The target is the mitochondrial large ribosomal subunit protein uL14m, from Protostomia: MELVRLGLRGLHTSPPCSHIIKMSRLRVVDNSAIGKEAMAEGRPPKVIHVYTKTGVGTIGDKVLLAIKGEKKKGILVGVKKHQPPHVPKFDTNNVVLIDDAGTPLGTRIHAPVPHLLRTILKERTISKKSDYSKLIAIATRFV

The starting design is a minibinder of 69 residues: SEEEIRELAEDLEKLAKQVRDPRVRREIDYYLREARRSTDPERKWELVRKIIPIFRRDLRREQEREARQ

Predicted complex (target, then binder):
Amino acid sequence: MELVRLGLRGLHTSPPCSHIIKMSRLRVVDNSAIGKEAMAEGRPPKVIHVYTKTGVGTIGDKVLLAIKGEKKKGILVGVKKHQPPHVPKFDTNNVVLIDDAGTPLGTRIHAPVPHLLRTILKERTISKKSDYSKLIAIATRFV
Amino acid sequence: SEEEIRELAEDLEKLAKQVRDPRVRREIDYYLREARRSTDPERKWELVRKIIPIFRRDLRREQEREARQ
């Protein structure tokens, strides 16, 4: 088993890794104070945990972040490249910071967000899993 | 509410038109068609909410394909 894993690493072509996992760094695209400070310092938040069964995050998934020595939750709102046609491609992996109730820490999202994200958040709000209506409301542009 | 479910179904129908994989498109269209036929709001909701996991499954498959490249 170890030799097979080593062999696969040595034989694969080296495409850029774009999926969001533990230790990934994300771009904060809201105007939250802690997010703006972290980005200005060149210390973007780091993923501690991805709340999915696979540990891999995509549009709409919740993550736990280490940011400025604190733990904060976030919603993935943009994923770098390798999207199906119904999901737009972004240059960076984008996150919006939220509290435990799903309320955004900021008051504005200044990057475009996928239309699929809106449908995911609407479904969660209708099913009363969490109320994401405020997050949807602060998005400035859907693509 | 029934209005919110209808609006979500309309949003999902628009997204479905952008799907290029015909098998994924047919699966989504099946649930949209069954939801339009239903007069029971609870059944309509059950059908509409099955559509989002289909989109997300397709997205995850593309992420996995990317990771192998």

The site combines a target helix, bearing Leu116, Thr119, Ile120, Lys122, Glu123 and Ile126, with a strand bearing Asp61 and loops that include Thr58, Ile59 and Lys81. The binder's first helix lies along the target helix, while its third reaches from there across the loops. All structures and binding effects described here are inferred by computation, not observed in experiments. Every replacement is in the binder.

Round 1 makes Leu15Ile and Glu62Asp, and the variant is expected to fall short of the starting design in binding the target. Binder Leu15 originally rests against target His115 and Leu116, and binder Glu62 against target Pro84. The variant cannot be placed reliably. Both replacements preserve chemical character, so shape or reach may matter, but neither can be singled out.

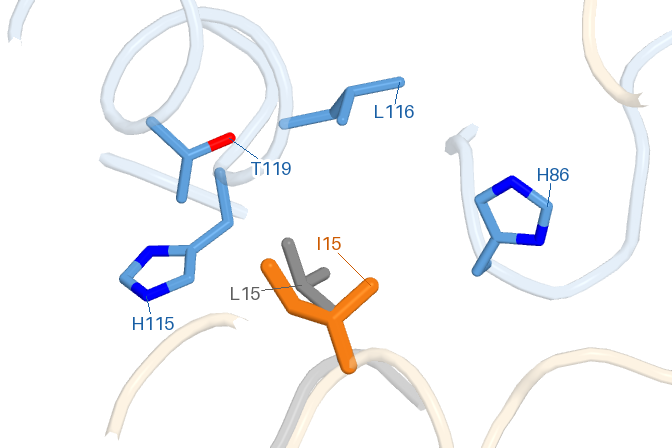
Leu15Ile overlaid on the earlier pose, with the old side chain gray, the new one orange, and target His86, His115, Leu116 and Thr119 blue. Only one of the repeated predictions is pictured each time, with dashes for its possible hydrogen bonds; the text goes by what most predictions agree on, which may be fewer bonds.

Round 2 combines Gln18Ile, Val19Gln and Leu59Glu, and the predicted effect on affinity is strongly detrimental. Binder Gln18 and, marginally, Val19 start beside target His86, while binder Leu59 lies against target Thr58, Ile59 and Pro84. A carboxylate in that largely nonpolar contact could be costly, though the new contacts are uncertain and the other replacements may contribute.

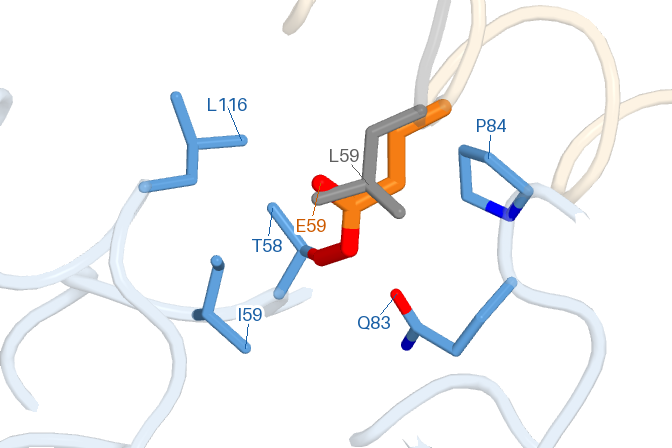
Leu59Glu beside target Thr58, Ile59, Pro84 and Leu116.

Following Asp11Asn, Ile52Lys and Glu66Arg in round 3, the target is predicted to be bound worse than by the starting design. No dependable pose emerges. Asparagine cannot keep binder Asp11's salt bridges to target Arg118 and Lys122, lysine adds charge where binder Ile52 meets target Ile120, and arginine reverses the charge beside target Lys81. Any of these could account for the loss.

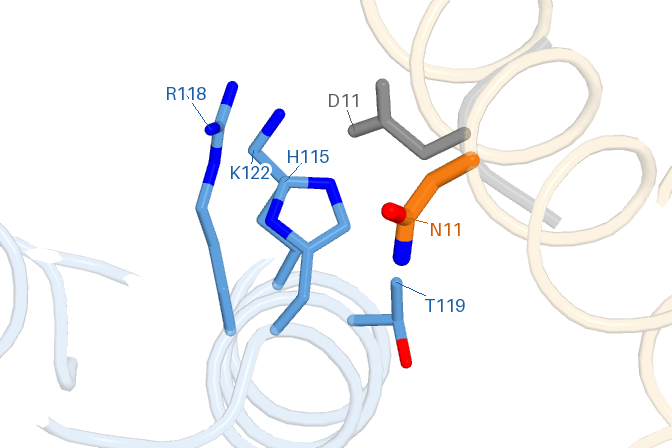
Asp11Asn overlaid on the earlier pose, near target Arg118, Thr119 and Lys122.

In round 4, the model suggests that Arg56Ser, Leu59Asn and Ala67Ser together likely diminish binding. Serine lacks the reach and charge with which binder Arg56 engages target Asp61 and the backbone of target Ile59. The other replacements put polar groups where nonpolar side chains meet the target's loops. The variant's placement is unresolved, so these explanations are tentative.

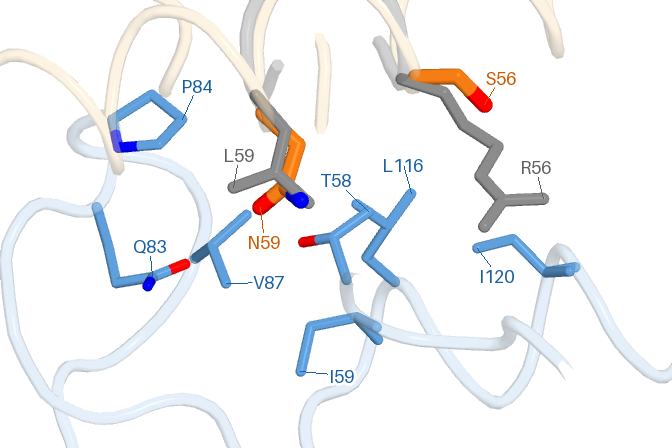
Arg56Ser and Leu59Asn overlaid on the earlier pose, near target Thr58, Ile59, Pro84 and Ile120.

Given Gln18Thr in round 5, the variant is expected to roughly equal the starting design in binding. The glutamine touches target His86, whereas threonine finds no lasting partner. That contact appears dispensable, and the starting design is retained.

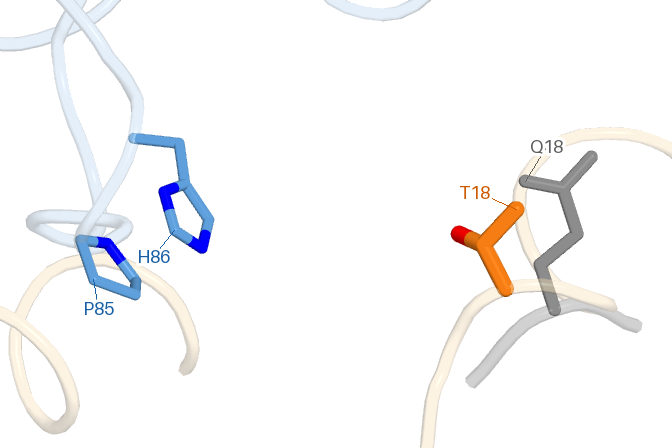
Gln18Thr beside target Pro85 and His86.

Round 6 makes Leu8Thr alone, with a strongly detrimental effect on predicted affinity. Binder Leu8 sits against target Thr119 and Glu123, and with threonine the complex has no reliable pose. Polar residues also offer carbon surfaces for packing, which leucine probably covers better than the shorter, more polar threonine.

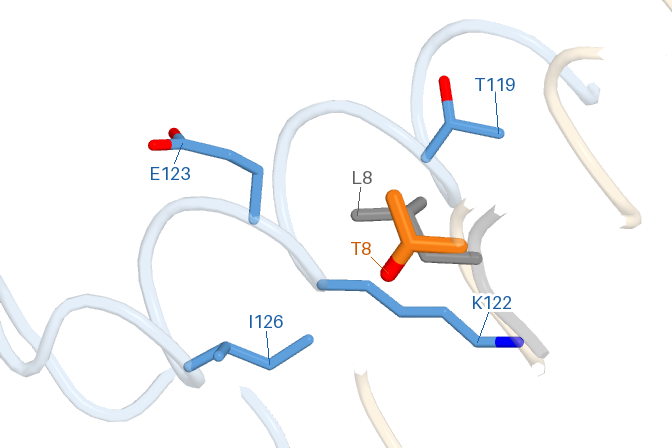
Leu8Thr overlaid on the earlier pose, near target Thr119, Lys122, Glu123 and Ile126.

Following Leu59Tyr in round 7, the target is predicted to be bound better than by the starting design. Tyrosine keeps the contact with target Ile59 and exchanges target Thr58 and Pro84 for Val79, Lys81 and Leu116. Its larger ring plausibly fills the space between the loops and helix more fully. Binder Gln63 also gains contact with target Val79, while binder Arg60 loses its salt bridge to target Asp61. This becomes the best design so far.

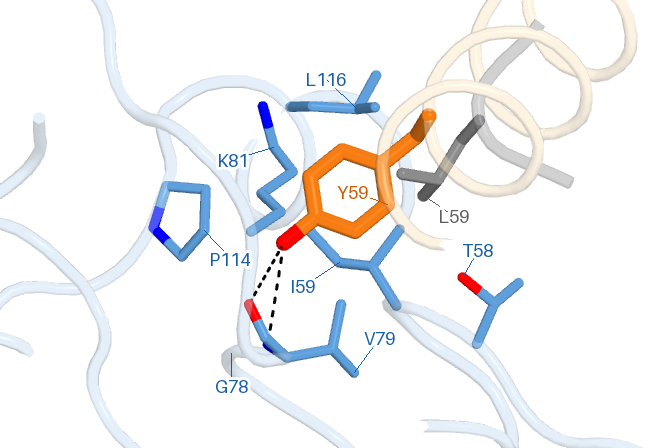
Leu59Tyr among target Ile59, Val79, Lys81, Pro114 and Leu116.

Round 8 brings Leu8Arg, Arg56Lys and Tyr59Leu, which by the model's account likely diminish binding greatly. The variant has no trustworthy placement. It undoes the favorable tyrosine replacement and puts a charge at binder position 8, near target Lys122. Both are plausible liabilities, and the lysine's share cannot be separated from theirs.

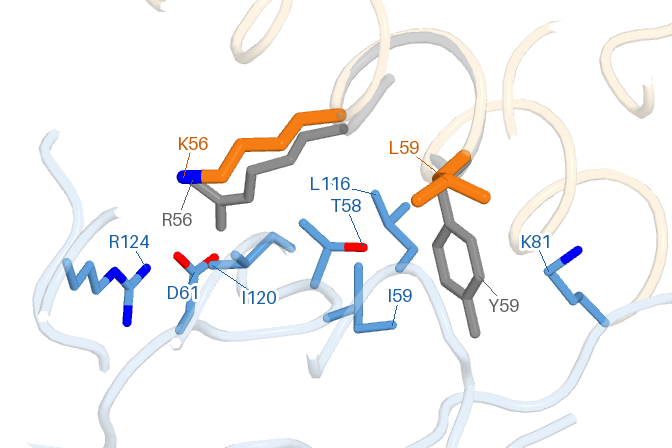
Tyr59Leu and Arg56Lys overlaid on the earlier pose, near target Ile59, Asp61, Leu116 and Ile120.

Given Asp11Glu, Trp45Phe and Arg60Val in round 9, the variant is expected to surpass the best design so far in binding. The binder's longer Glu11 keeps the salt bridge to target Lys122, lies against that residue and hydrogen-bonds to target Thr119. Phenylalanine covers target Glu123, Ile126 and Ser127, as tryptophan does. Valine settles against target Thr58, which the arginine it replaces only grazes, and binder Arg56 gains a hydrogen bond to the same threonine. Binder Tyr59 loses its packing with target Val79 and Lys81. All three replacements are carried forward, their individual contributions unknown.

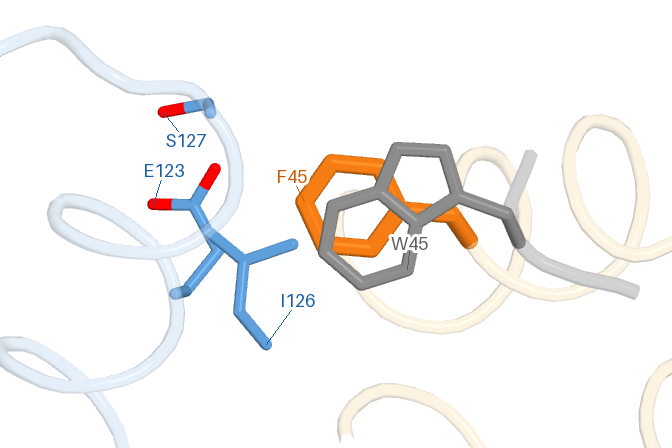
Trp45Phe beside target Glu123, Ile126 and Ser127.

Round 10 makes Arg56Thr, and the computed effect on affinity is detrimental. The arginine hydrogen-bonds to target Thr58 and the Ile59 backbone, pairs with target Asp61 and leans on target Ile120. Threonine merely brushes the site, and binder Leu15 loses contact with target Leu116. The loss probably reflects interactions surrendered with nothing gained in return.

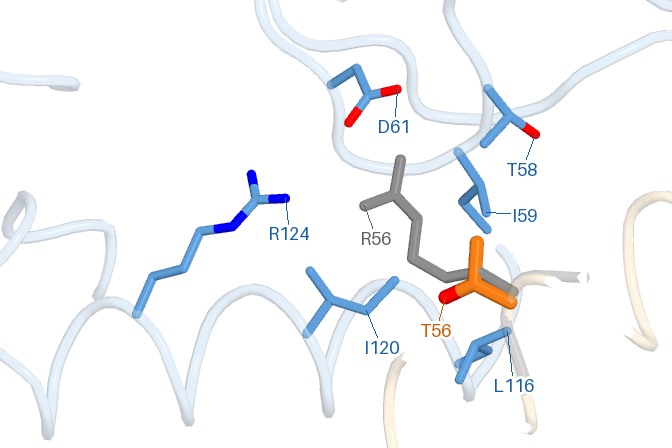
Arg56Thr near target Thr58, Ile59, Asp61 and Ile120.

Following Leu15Thr, Val60Leu and Glu62Leu in round 11, the target is predicted to be bound far worse than by the best design so far. Binder position 15 loses target His115 and Leu116, position 60 loses target Thr58, and position 62 has no stable partner before or after. Binder Glu11 gains a salt bridge to target Arg118 but gives up its packing against target Lys122. Reduced nonpolar contact is a reasonable explanation.

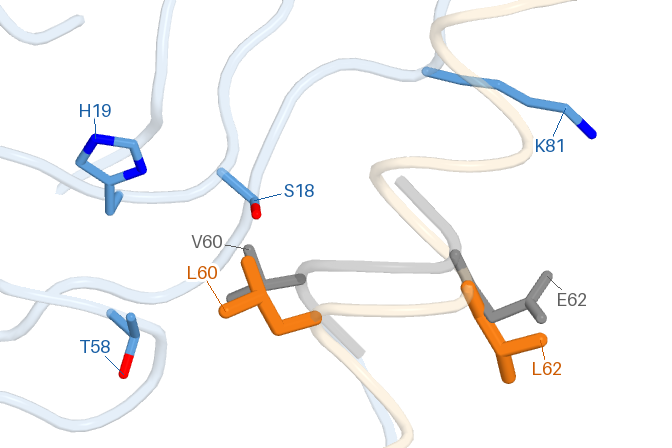
Val60Leu and Glu62Leu near target Ser18, His19, Thr58 and Lys81.

Round 12 joins Leu8Lys, Tyr59Ile and Glu66Lys, and the model indicates that binding is likely much diminished. No reliable pose shows the new contacts. The variant gives up binder Leu8, along with a tyrosine that here touches target Ile59, Pro114 and Leu116 and hydrogen-bonds to the target's Val79 backbone. Binder Lys66 may also repel target Lys81.

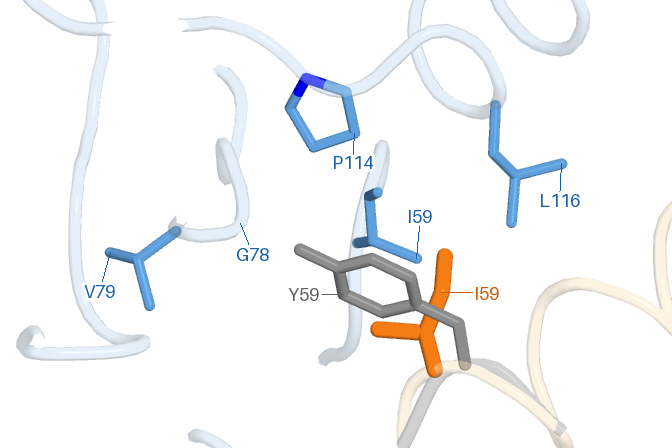
Tyr59Ile overlaid on the earlier pose, near target Ile59, Val79, Pro114 and Leu116.

Given Arg6Ala in round 13, the variant is expected to bind about as well as the best design so far. Neither side chain makes sustained contact with the target, consistent with a position outside the interface. The replacement is not kept.

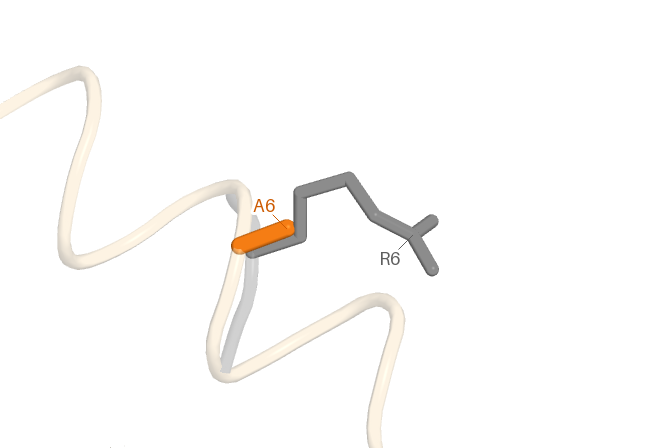
Arg6Ala, with no target residue close enough to draw.

Round 14 pairs Glu4Gln with Ala9Ile, and the predicted effect on affinity is beneficial. Binder position 4 touches target Ile126 both before and after, while position 9 has no persistent target contact in either form. Binder Leu8 gains contact with target Lys122, so the first helix may sit a little differently, but the contacts give no clear cause. Both replacements are carried forward.

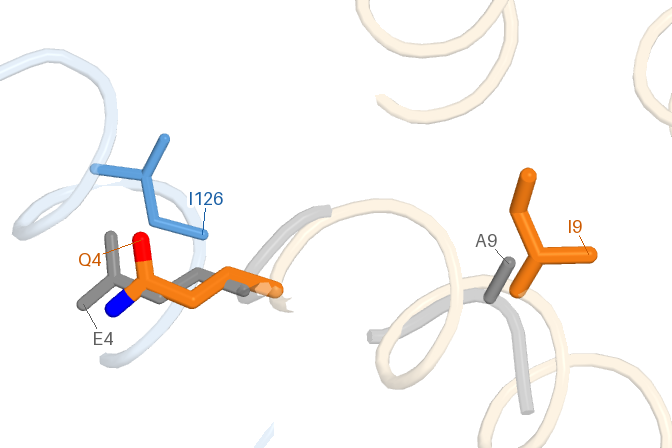
Glu4Gln and Ala9Ile, shown with target Ile126.

Following Arg56Lys in round 15, the target is predicted to be bound about as well as by the best design so far. Lysine loses the hydrogen bonds to target Thr58 and Ile59, yet touches both and preserves the contact with target Ile120 and the salt bridge to target Asp61. A long, positively charged side chain appears sufficient without those hydrogen bonds. Arginine stays.

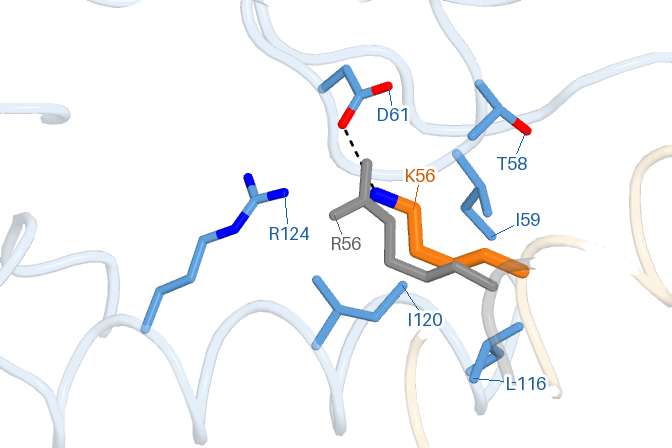
Arg56Lys among target Thr58, Ile59, Asp61 and Ile120.

In round 16, the model suggests that Gln4Tyr, Tyr59Phe and Gln63Asn likely diminish binding sharply. Binder Tyr4 still meets target Ile126, binder Phe59 still meets target Ile59, Pro114 and Leu116, and binder position 63 remains at the fringe. These similar contacts do not explain so large a loss, which cannot be assigned to the missing hydroxyl alone.

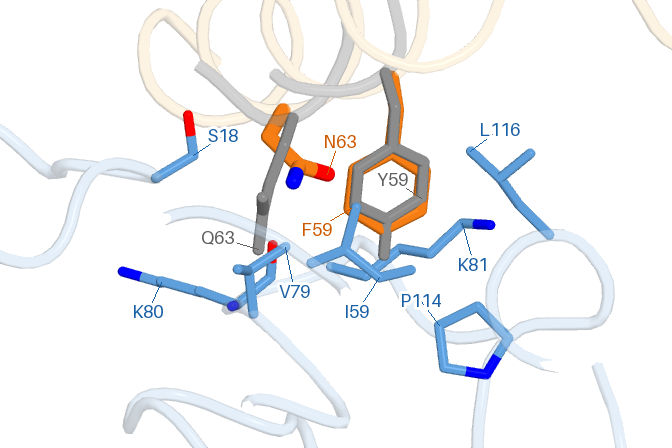
Tyr59Phe and Gln63Asn near target Ile59, Val79, Lys80, Pro114 and Leu116.

Given Phe45Tyr and Arg56Val in round 17, the variant is expected to roughly match the best design so far in binding. Valine keeps only the arginine's contact with target Ile120, but also removes a positive charge near target Arg124. Meanwhile, target Glu123 gains a hydrogen bond from binder Tyr45 and a salt bridge from binder Arg49. Gains may offset losses, though neither replacement is tested alone. Neither is kept.

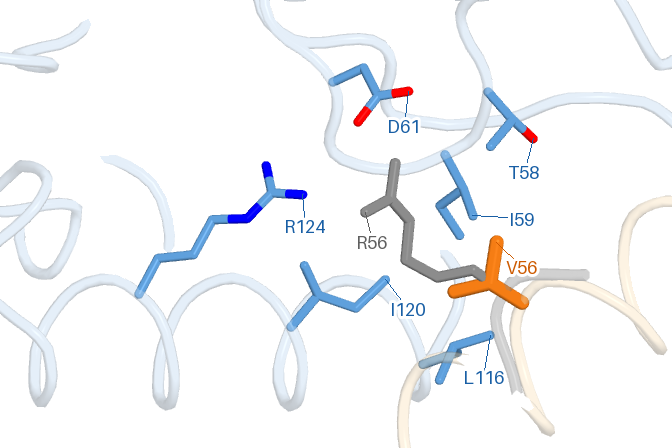
Arg56Val near target Thr58, Asp61, Ile120 and Arg124.

Round 18 combines Phe55Tyr, Arg56Leu and Glu66Arg, with a detrimental effect on modelled affinity. Either ring at binder position 55 meets target Leu116, and position 66 only skims the target. Leucine touches target Thr58 and Leu116 but lacks the arginine's polar bonds and its contact with target Ile120. That loss may outweigh new interactions of binder Arg49 and Ile52 with target Glu123 and Thr119, although the other replacements could also contribute.

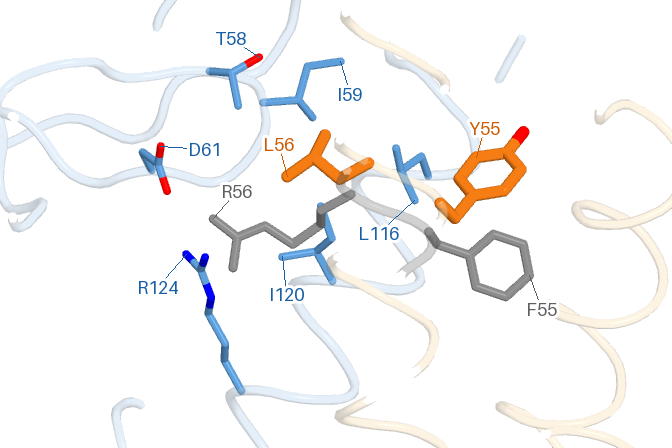
Arg56Leu and Phe55Tyr near target Thr58, Asp61, Leu116 and Ile120.

Following Ile5Val in round 19, the target is predicted to be bound about as well as by the best design so far. Neither residue steadily engages the target. A salt bridge appears between binder Arg49 and target Glu123, but that arginine also approaches the like-charged target Lys129. Isoleucine is retained.

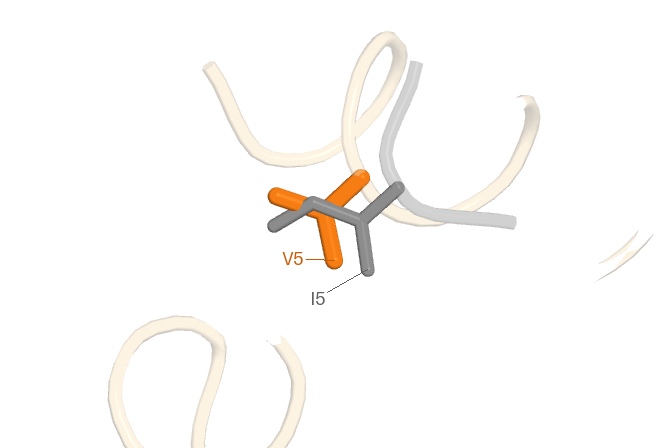
Ile5Val, with no target residue near enough to show.

The best design overall is the one from round 14: SEEQIRELIEELEKLAKQVRDPRVRREIDYYLREARRSTDPERKFELVRKIIPIFRRDYVREQEREARQ

It carries Glu4Gln, Ala9Ile, Asp11Glu, Trp45Phe, Leu59Tyr and Arg60Val. Its interface is modelled with confidence, and it is predicted to bind far better than the starting design.

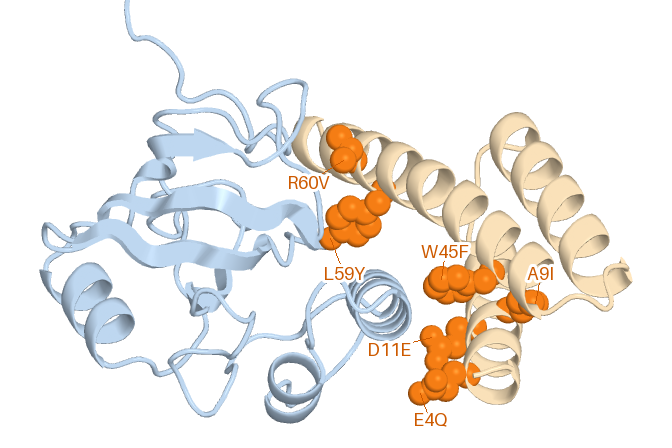
The whole final complex, with the target pale blue, the binder pale orange, and side chains that differ from the start as orange spheres.

Along the target helix, the predictions favor a nonpolar binder face, with leucines at positions 8, 12 and 15, isoleucine at 52 and aromatic rings at 45 and 55. The evidence is most direct for Leu8, whereas Leu12 is supported by its contacts alone. Beside this face, binder Glu11 suits target Thr119 and Lys122. Toward the loops, the predictions favor tyrosine at binder position 59, spanning target Ile59, Pro114 and Leu116, and valine at 60 against target Thr58. The support for binder Glu11, Phe45 and Val60 comes from combined replacements, as does that for Gln4 and Ile9. Binder position 56 is well served by arginine or lysine reaching target Asp61 and Ile120, although valine is tolerated alongside Tyr45.

The clearest things to avoid are threonine at binder position 8 or 56. With less certainty, because the replacements come in groups, the predictions also disfavor charge at positions 8, 52 and 59, removal of the acid at 11, and substitutes for Leu15 or Tyr59.